The site on this DUF6488 family protein from Kordiimonas poses a mixed chemical problem. A binder has to accommodate an extended, largely hydrophobic segment with exposed backbone groups, as well as a helical face and nearby loops where nonpolar side chains lie among lysines and arginines.

The target sequence is: MTKFITALLVAITLSFTALAHDGHGEISDKKAKSIAEITLRKMTFKDMGFEVGKLGKAWNAIKSENASIYQKLEKEIIVRVRHPETAQVVFVIMSKEGRIKDVKGAPTP

The starting design is an 81-residue minibinder: GYTYFLGLMELTYIDKESGEEKIMQIFLEEREDGSYVLAVYLDEDDEEPIIIPAVEENGEFVVDASNLSPQIKEIILANQN

All structures and binding outcomes here are computed predictions, not measurements. Each mutant is made from the best design so far and compared with it.

The first mutant, Tyr2Phe/Ala65Leu, alters two binder loops. Tyr2 lies against target Arg99, while Ala65 touches target Val10 and Ile12 and shares a backbone hydrogen bond with that valine. Predicted binding is far weaker, and no reliable complex emerges. Leucine may crowd the backbone pairing, although the missing tyrosine hydroxyl could also matter.

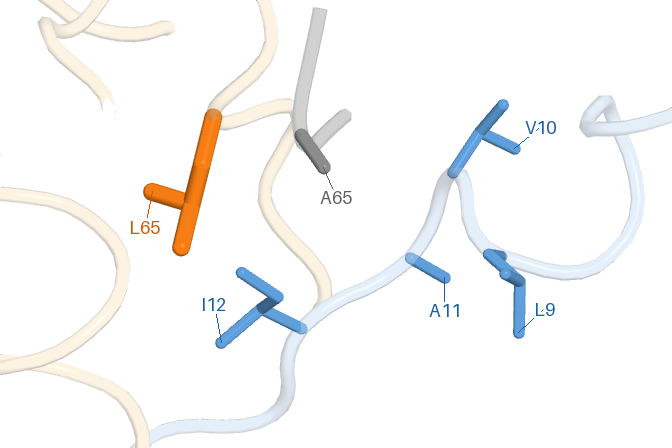
Ala65Leu is overlaid on the earlier design's pose beside target Leu9, Val10, Ala11 and Ile12, with the old side chain gray, the new one orange and target residues blue. These views use one predicted model apiece and draw its polar contacts as dashes; the discussion ignores those that don't recur across predictions.

Glu29Gln/Phe61Tyr changes a strand 2 glutamate that forms a salt bridge with target Lys42, and a strand 6 phenylalanine that meets target Phe16 and pairs its backbone with target Leu14. The pair greatly weakens predicted binding and leaves the binder's placement uncertain. Either the lost charge or a hydroxyl in a nonpolar contact could be responsible.

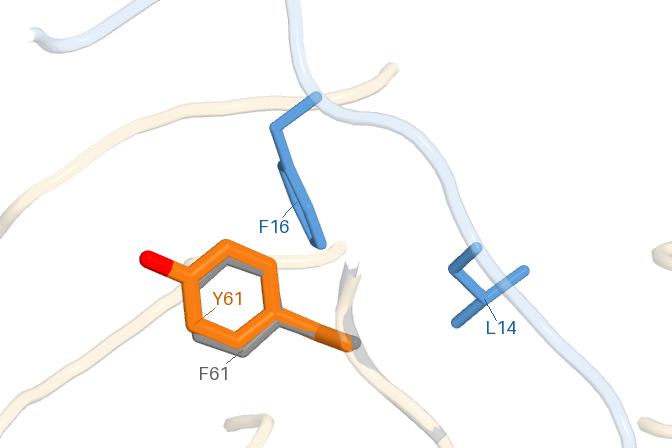
Phe61Tyr is overlaid on the earlier pose near target Leu14 and Phe16.

Phe61Ile replaces the same ring beside target Phe16, this time alone. Predicted binding is again much weaker, with no dependable bound structure. A β-branched side chain generally suits a strand, so the likelier cause is the loss of the ring's reach and flat surface.

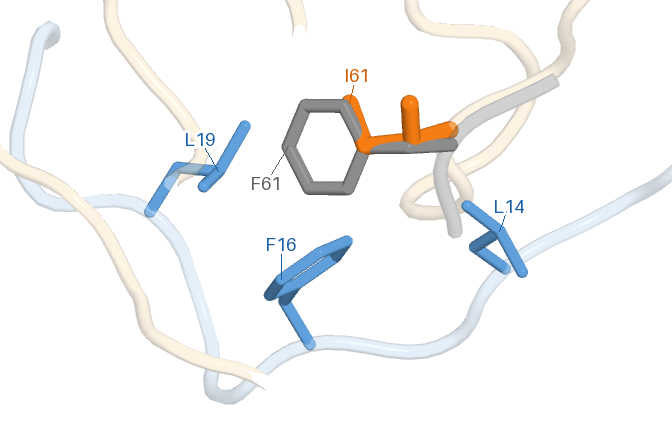
Phe61Ile is shown with target Leu14, Phe16 and Leu19.

Gly7Lys adds a side chain in strand 1, where glycine only grazes target Phe16, Leu19 and Ile38. The mutant is predicted to bind far more weakly. Its contacts cannot be assigned, but a long, charged residue probably fits poorly so close to these hydrophobic groups.

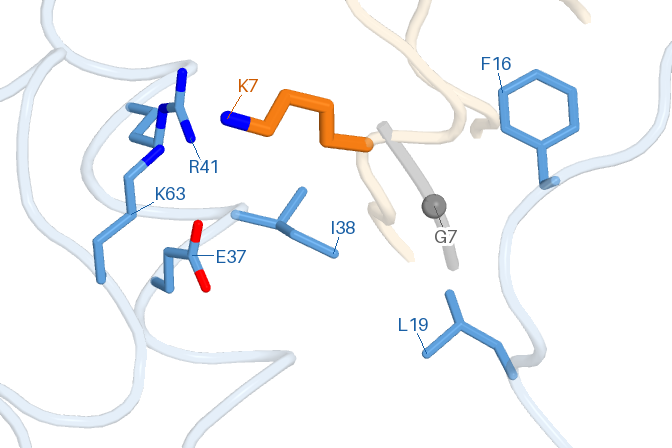
Gly7Lys is overlaid on the earlier pose among target Phe16, Leu19, Glu37, Ile38, Arg41 and Lys63.

Phe5Glu/Phe61Ile combines the isoleucine beside target Phe16 with a change in strand 1, where Phe5 rests on target Ile38, Thr39, Lys42 and Met48. Much weaker predicted binding follows, without a well-defined complex. Since Phe61Ile does this alone, the glutamate's share is unknown.

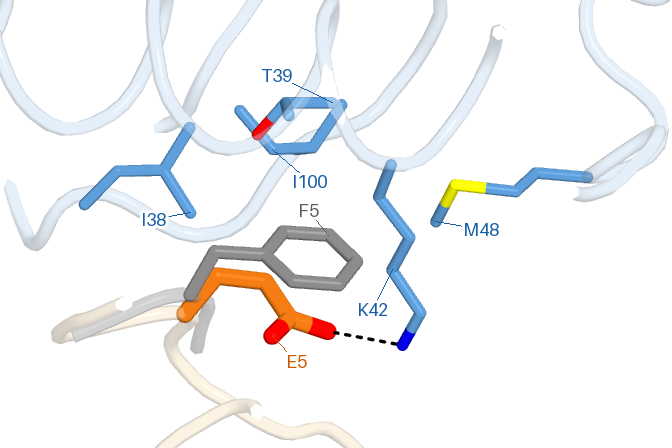
Phe5Glu is shown with target Ile38, Thr39, Lys42, Met48 and Ile100.

Phe5Glu/Tyr41Glu removes that strand 1 ring together with a strand 3 tyrosine, which hydrogen-bonds to target Lys42 and lies against both it and target Phe45. Predicted binding weakens sharply, and the binder finds no convincing position. Although glutamates complement the helix's positive charge, they apparently cannot replace the packing of the two rings.

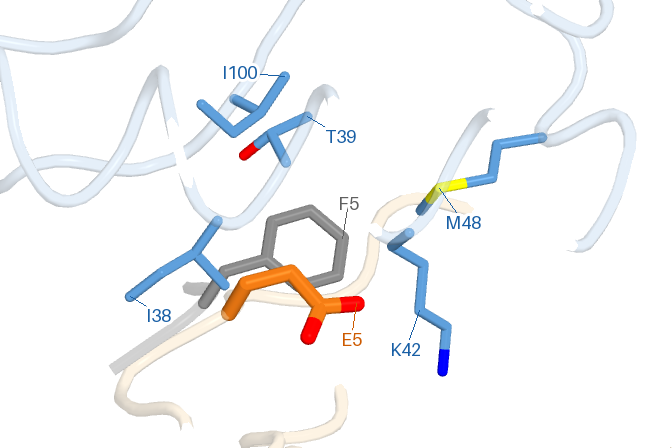
Phe5Glu, from the mutant that includes Tyr41Glu, appears beside target Ile38, Thr39, Lys42, Met48 and Ile100.

In Glu10Phe/Glu60Asp, the strand 1 glutamate starts in a salt bridge with target Arg41, and the strand 6 glutamate touches target Thr13 and hydrogen-bonds to target Ser15. Predicted binding is weaker. Asp60 keeps both contacts, but Phe10 hardly reaches the arginine, and binder Gln25 loses its hydrogen bond to target Asn60. The broken salt bridge is a plausible cause, though it is not tested alone.

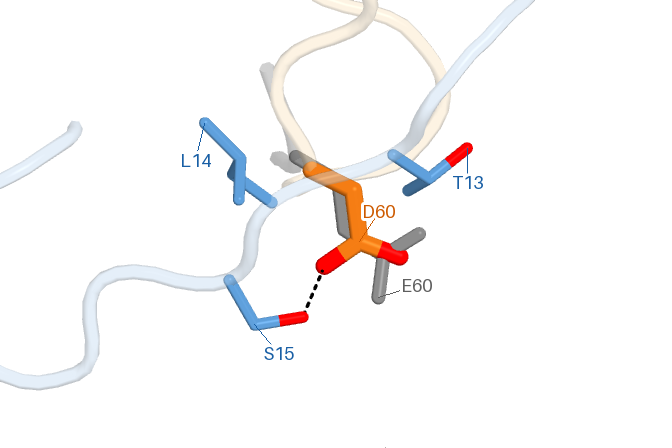
Glu60Asp is shown with target Thr13, Leu14 and Ser15.

Met9Gln exchanges a strand 1 side chain that sits against target Leu14, Ser15 and Phe16. This single change makes predicted binding far weaker, and the interface is no longer reliably modelled. The two residues are similar in length, which suggests that this largely nonpolar patch disfavors the polar amide.

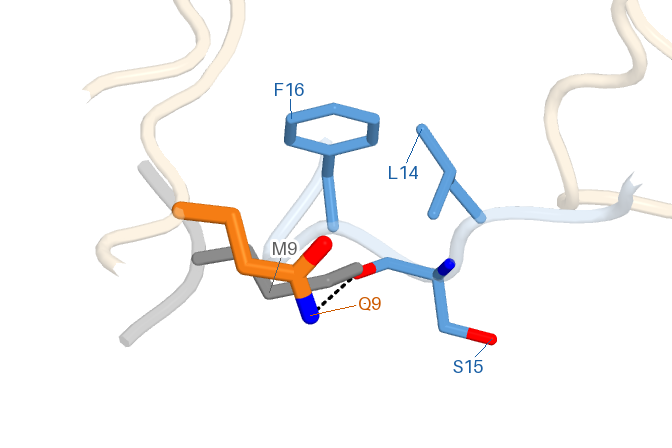
Met9Gln appears beside target Leu14, Ser15 and Phe16.

Tyr4Asp/Leu28Phe involves two parts of the site. Tyr4 in strand 1 covers target Glu97, Gly98 and Arg99 and hydrogen-bonds to the glutamate's backbone, while Leu28 in strand 2 contacts target Phe16. The outcome is much weaker predicted binding, with no trustworthy pose. Aspartate may be repelled by target Glu97, or the added ring may overfill the space around target Phe16.

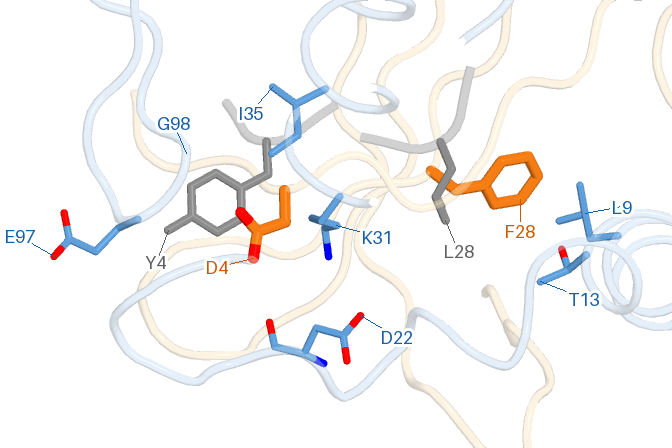
Tyr4Asp/Leu28Phe is shown with target Leu9, Thr13, Asp22, Lys31, Ile35, Glu97 and Gly98.

Gln25Tyr changes a strand 2 residue that touches target Phe45 and hydrogen-bonds to target Asn60. Predicted binding is stronger, and this mutant replaces the starting sequence as the best design so far. Tyrosine keeps the hydrogen bond and lies against both target residues, so it probably helps by adding surface while retaining a polar tip. Elsewhere, binder Leu6 now meets target Ala20, and binder Glu48 forms a salt bridge with target Lys46.

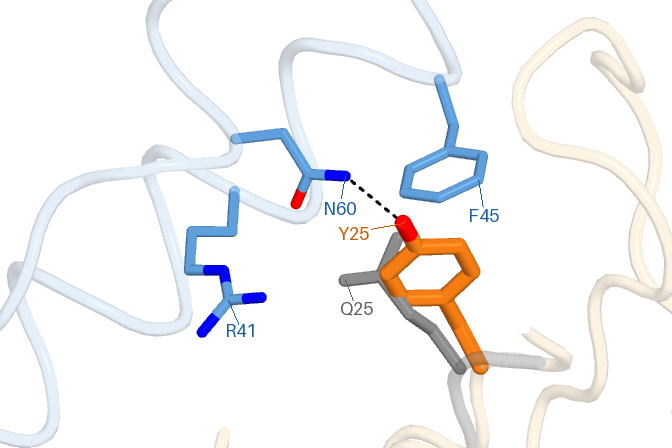
Gln25Tyr is shown with target Arg41, Phe45 and Asn60.

Thr3Lys/Glu47Asp changes a strand 1 threonine with no consistent target contact and a loop glutamate that, in this design, forms a salt bridge with target Lys54. The pair strengthens predicted binding, and both changes are carried forward. Lys3 makes a backbone hydrogen bond with target Ile100, whereas Asp47 gives up the salt bridge and only brushes target Phe45 and Lys46. Binder Glu44 gains contact with target Phe45, and the recent contacts of binder Leu6 and Glu48 disappear. The backbone pairing may explain the gain, but neither change is isolated.

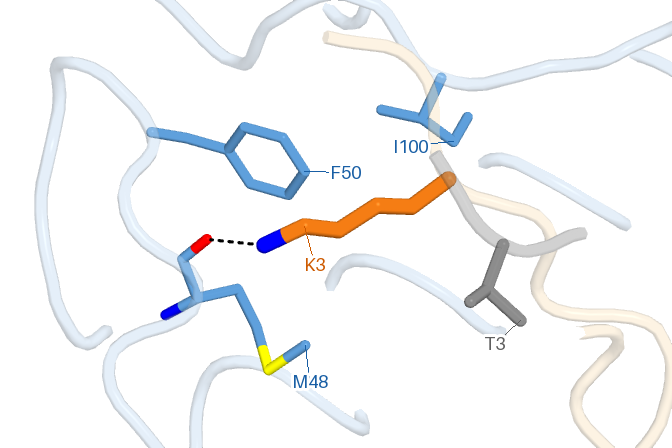
Thr3Lys appears with target Met48, Phe50 and Ile100.

Tyr2Ser/Val63Ile replaces a loop tyrosine now resting on target Arg99, Ile100 and Lys101, and a strand 6 valine that meets target Ile12 through packing and a backbone hydrogen bond. Binding is predicted to be stronger, making this the best design so far. Ile63 keeps the valine's contacts, Ser2 has no lasting partner, and binder Tyr4 gains packing against target Glu97. A smaller residue at position 2 may let the adjoining strand settle more favorably.

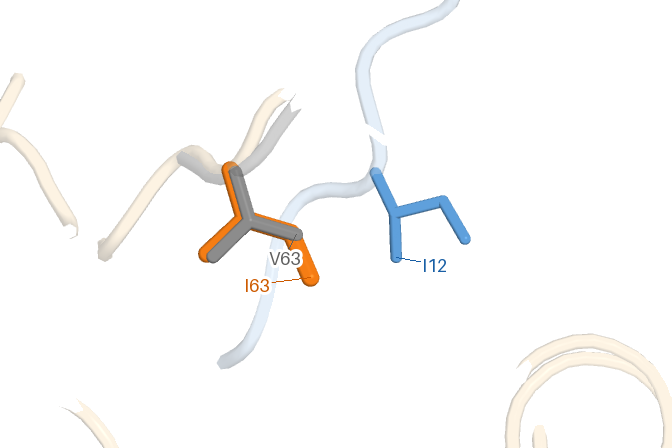
Val63Ile is shown against target Ile12.

Ile63Val restores the smaller side chain opposite target Ile12 while retaining Ser2. Predicted binding is essentially unchanged, so Ile63 stays. Valine makes the same packing contact and backbone bond, which points to Tyr2Ser as the source of the preceding gain.

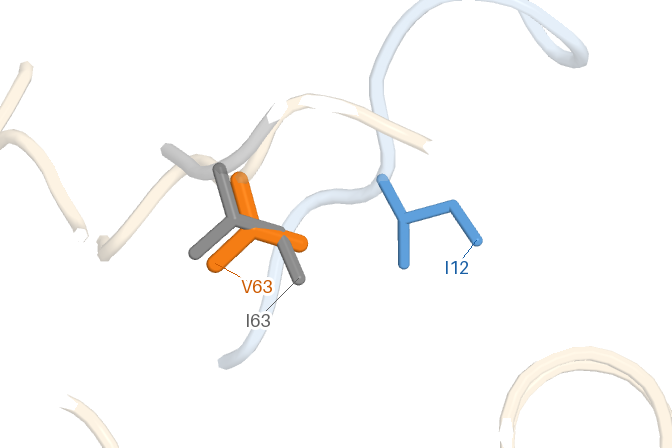
Ile63Val is shown against target Ile12.

Glu30Leu alters a strand 2 residue that has no steady partner on the target. It makes little difference to predicted binding and is not kept. Leucine also stays out of the interface, which probably explains why the lost charge matters so little.

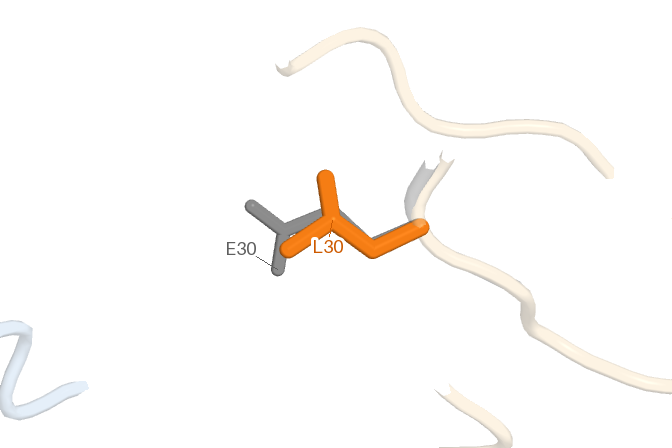
Glu30Leu is shown with no target residue near enough to draw.

Tyr4Trp/Phe27Leu enlarges the ring on target Glu97, Gly98 and Arg99 and removes a strand 2 ring lodged among target Ile38, Arg41, Lys42 and Phe45. Predicted binding becomes far weaker, and no credible complex is obtained. Tryptophan may be too bulky for the loop, or leucine may cover too little of the helix.

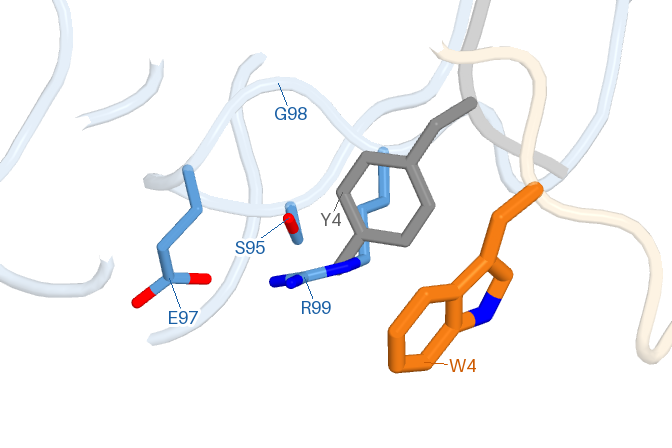
Tyr4Trp appears beside target Ser95, Glu97, Gly98 and Arg99.

Val55Ile adds one carbon in strand 5, where valine makes no persistent target contact. Predicted binding stays about level, and valine is retained. Isoleucine finds no partner either, as expected for a conservative change outside the interface.

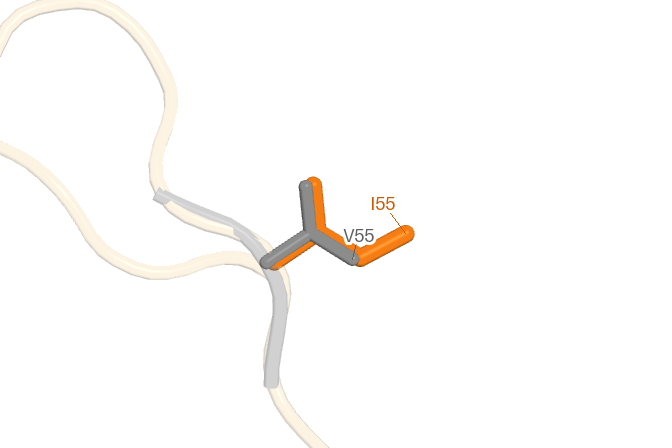
Val55Ile is shown with no target residue within drawing range.

Tyr4Asn/Gln80Ile replaces the tyrosine over target Glu97, Gly98 and Arg99, along with a loop glutamine that hydrogen-bonds to the backbone of target Thr13. This mutant has much weaker predicted binding. Asn4 reaches only the arginine, and Ile80, whose side chain cannot form hydrogen bonds, merely skims target Leu14. Both losses may contribute.

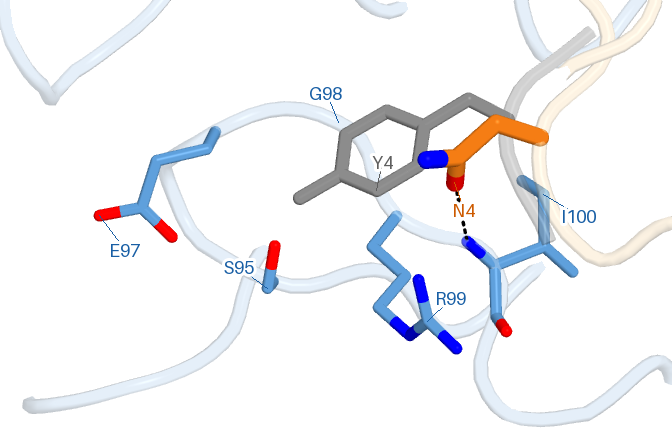
Tyr4Asn is shown with target Ser95, Glu97, Gly98, Arg99 and Ile100.

Tyr41Phe/Phe61Leu changes the tyrosine that bonds to target Lys42 and touches target Phe45, and the phenylalanine that now contacts target Phe16 and Leu19 while pairing with target Leu14. Predicted binding is far weaker. Phe41 lies against target Lys42 and Phe45 without the hydrogen bond. Leu61 still touches target Phe16, but its backbone pairs with target Ile12, a bond that binder Ile63 loses. Binder Ile26 leaves target Phe16, and binder Glu60 loses its bond to target Ser15, which binder Met9 now touches. The strand pairing appears to slip by two residues, consistent with a need for phenylalanine at position 61, though the missing hydroxyl may also count.

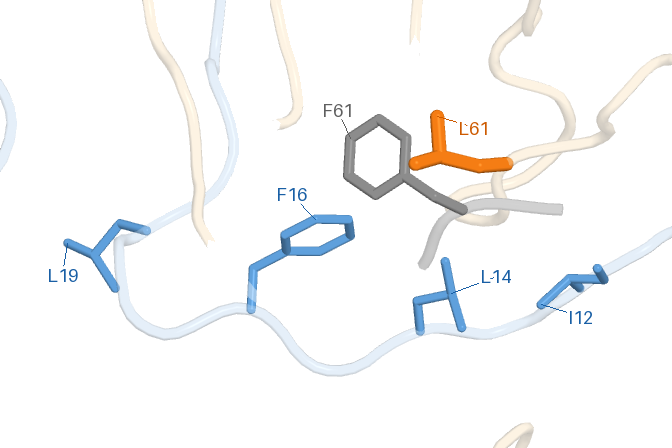
Phe61Leu appears with target Ile12, Leu14, Phe16 and Leu19.

The best design overall carries Tyr2Ser/Thr3Lys/Gln25Tyr/Glu47Asp/Val63Ile. Its interface is confidently modelled, and its predicted binding is far stronger than that of the starting design.

Its sequence is: GSKYFLGLMELTYIDKESGEEKIMYIFLEEREDGSYVLAVYLDEDDDEPIIIPAVEENGEFVIDASNLSPQIKEIILANQN

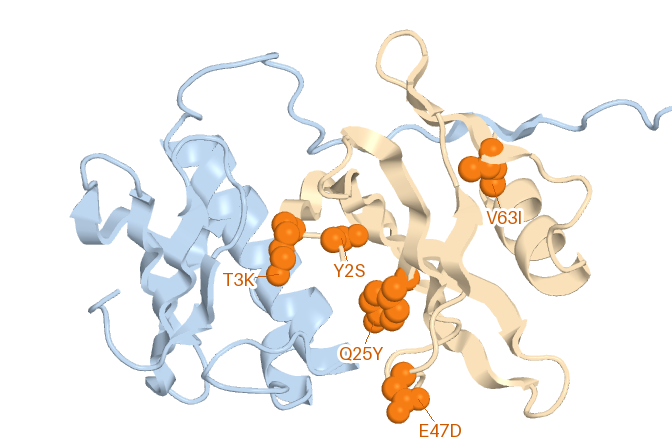
The final complex shows the target in pale blue and the binder in pale orange, with side chains that differ from the start as orange spheres.

Against this target, the predictions favor backbone pairing supported by closely fitted nonpolar side chains. Binder positions 61, 63 and 65 pair with target Leu14, Ile12 and Val10, respectively, and position 3 pairs with target Ile100. Binder Met9, Ile26, Leu28, Leu38 and Phe61 surround target Phe16. Single changes support methionine over glutamine at 9, phenylalanine over isoleucine at 61 and glycine over lysine at 7, while valine and isoleucine serve about equally at 63.

On the target's helical face, the favored design places aromatic rings at binder positions 5, 25, 27 and 41, with the clearest evidence for tyrosine at 25. Binder Glu10, Glu29, Glu32 and Asp45 form salt bridges with target Arg41, Lys42, Arg99 and Lys57, respectively. Binder Tyr4 covers the loop around target Gly98, and a small residue appears preferable at position 2. The predictions argue against putting polar or charged groups into the hydrophobic cluster. From paired changes only, they also caution against replacing the rings at 4, 5, 27 and 41, enlarging Ala65, or removing the polar contacts of Glu10, Glu29 and Gln80.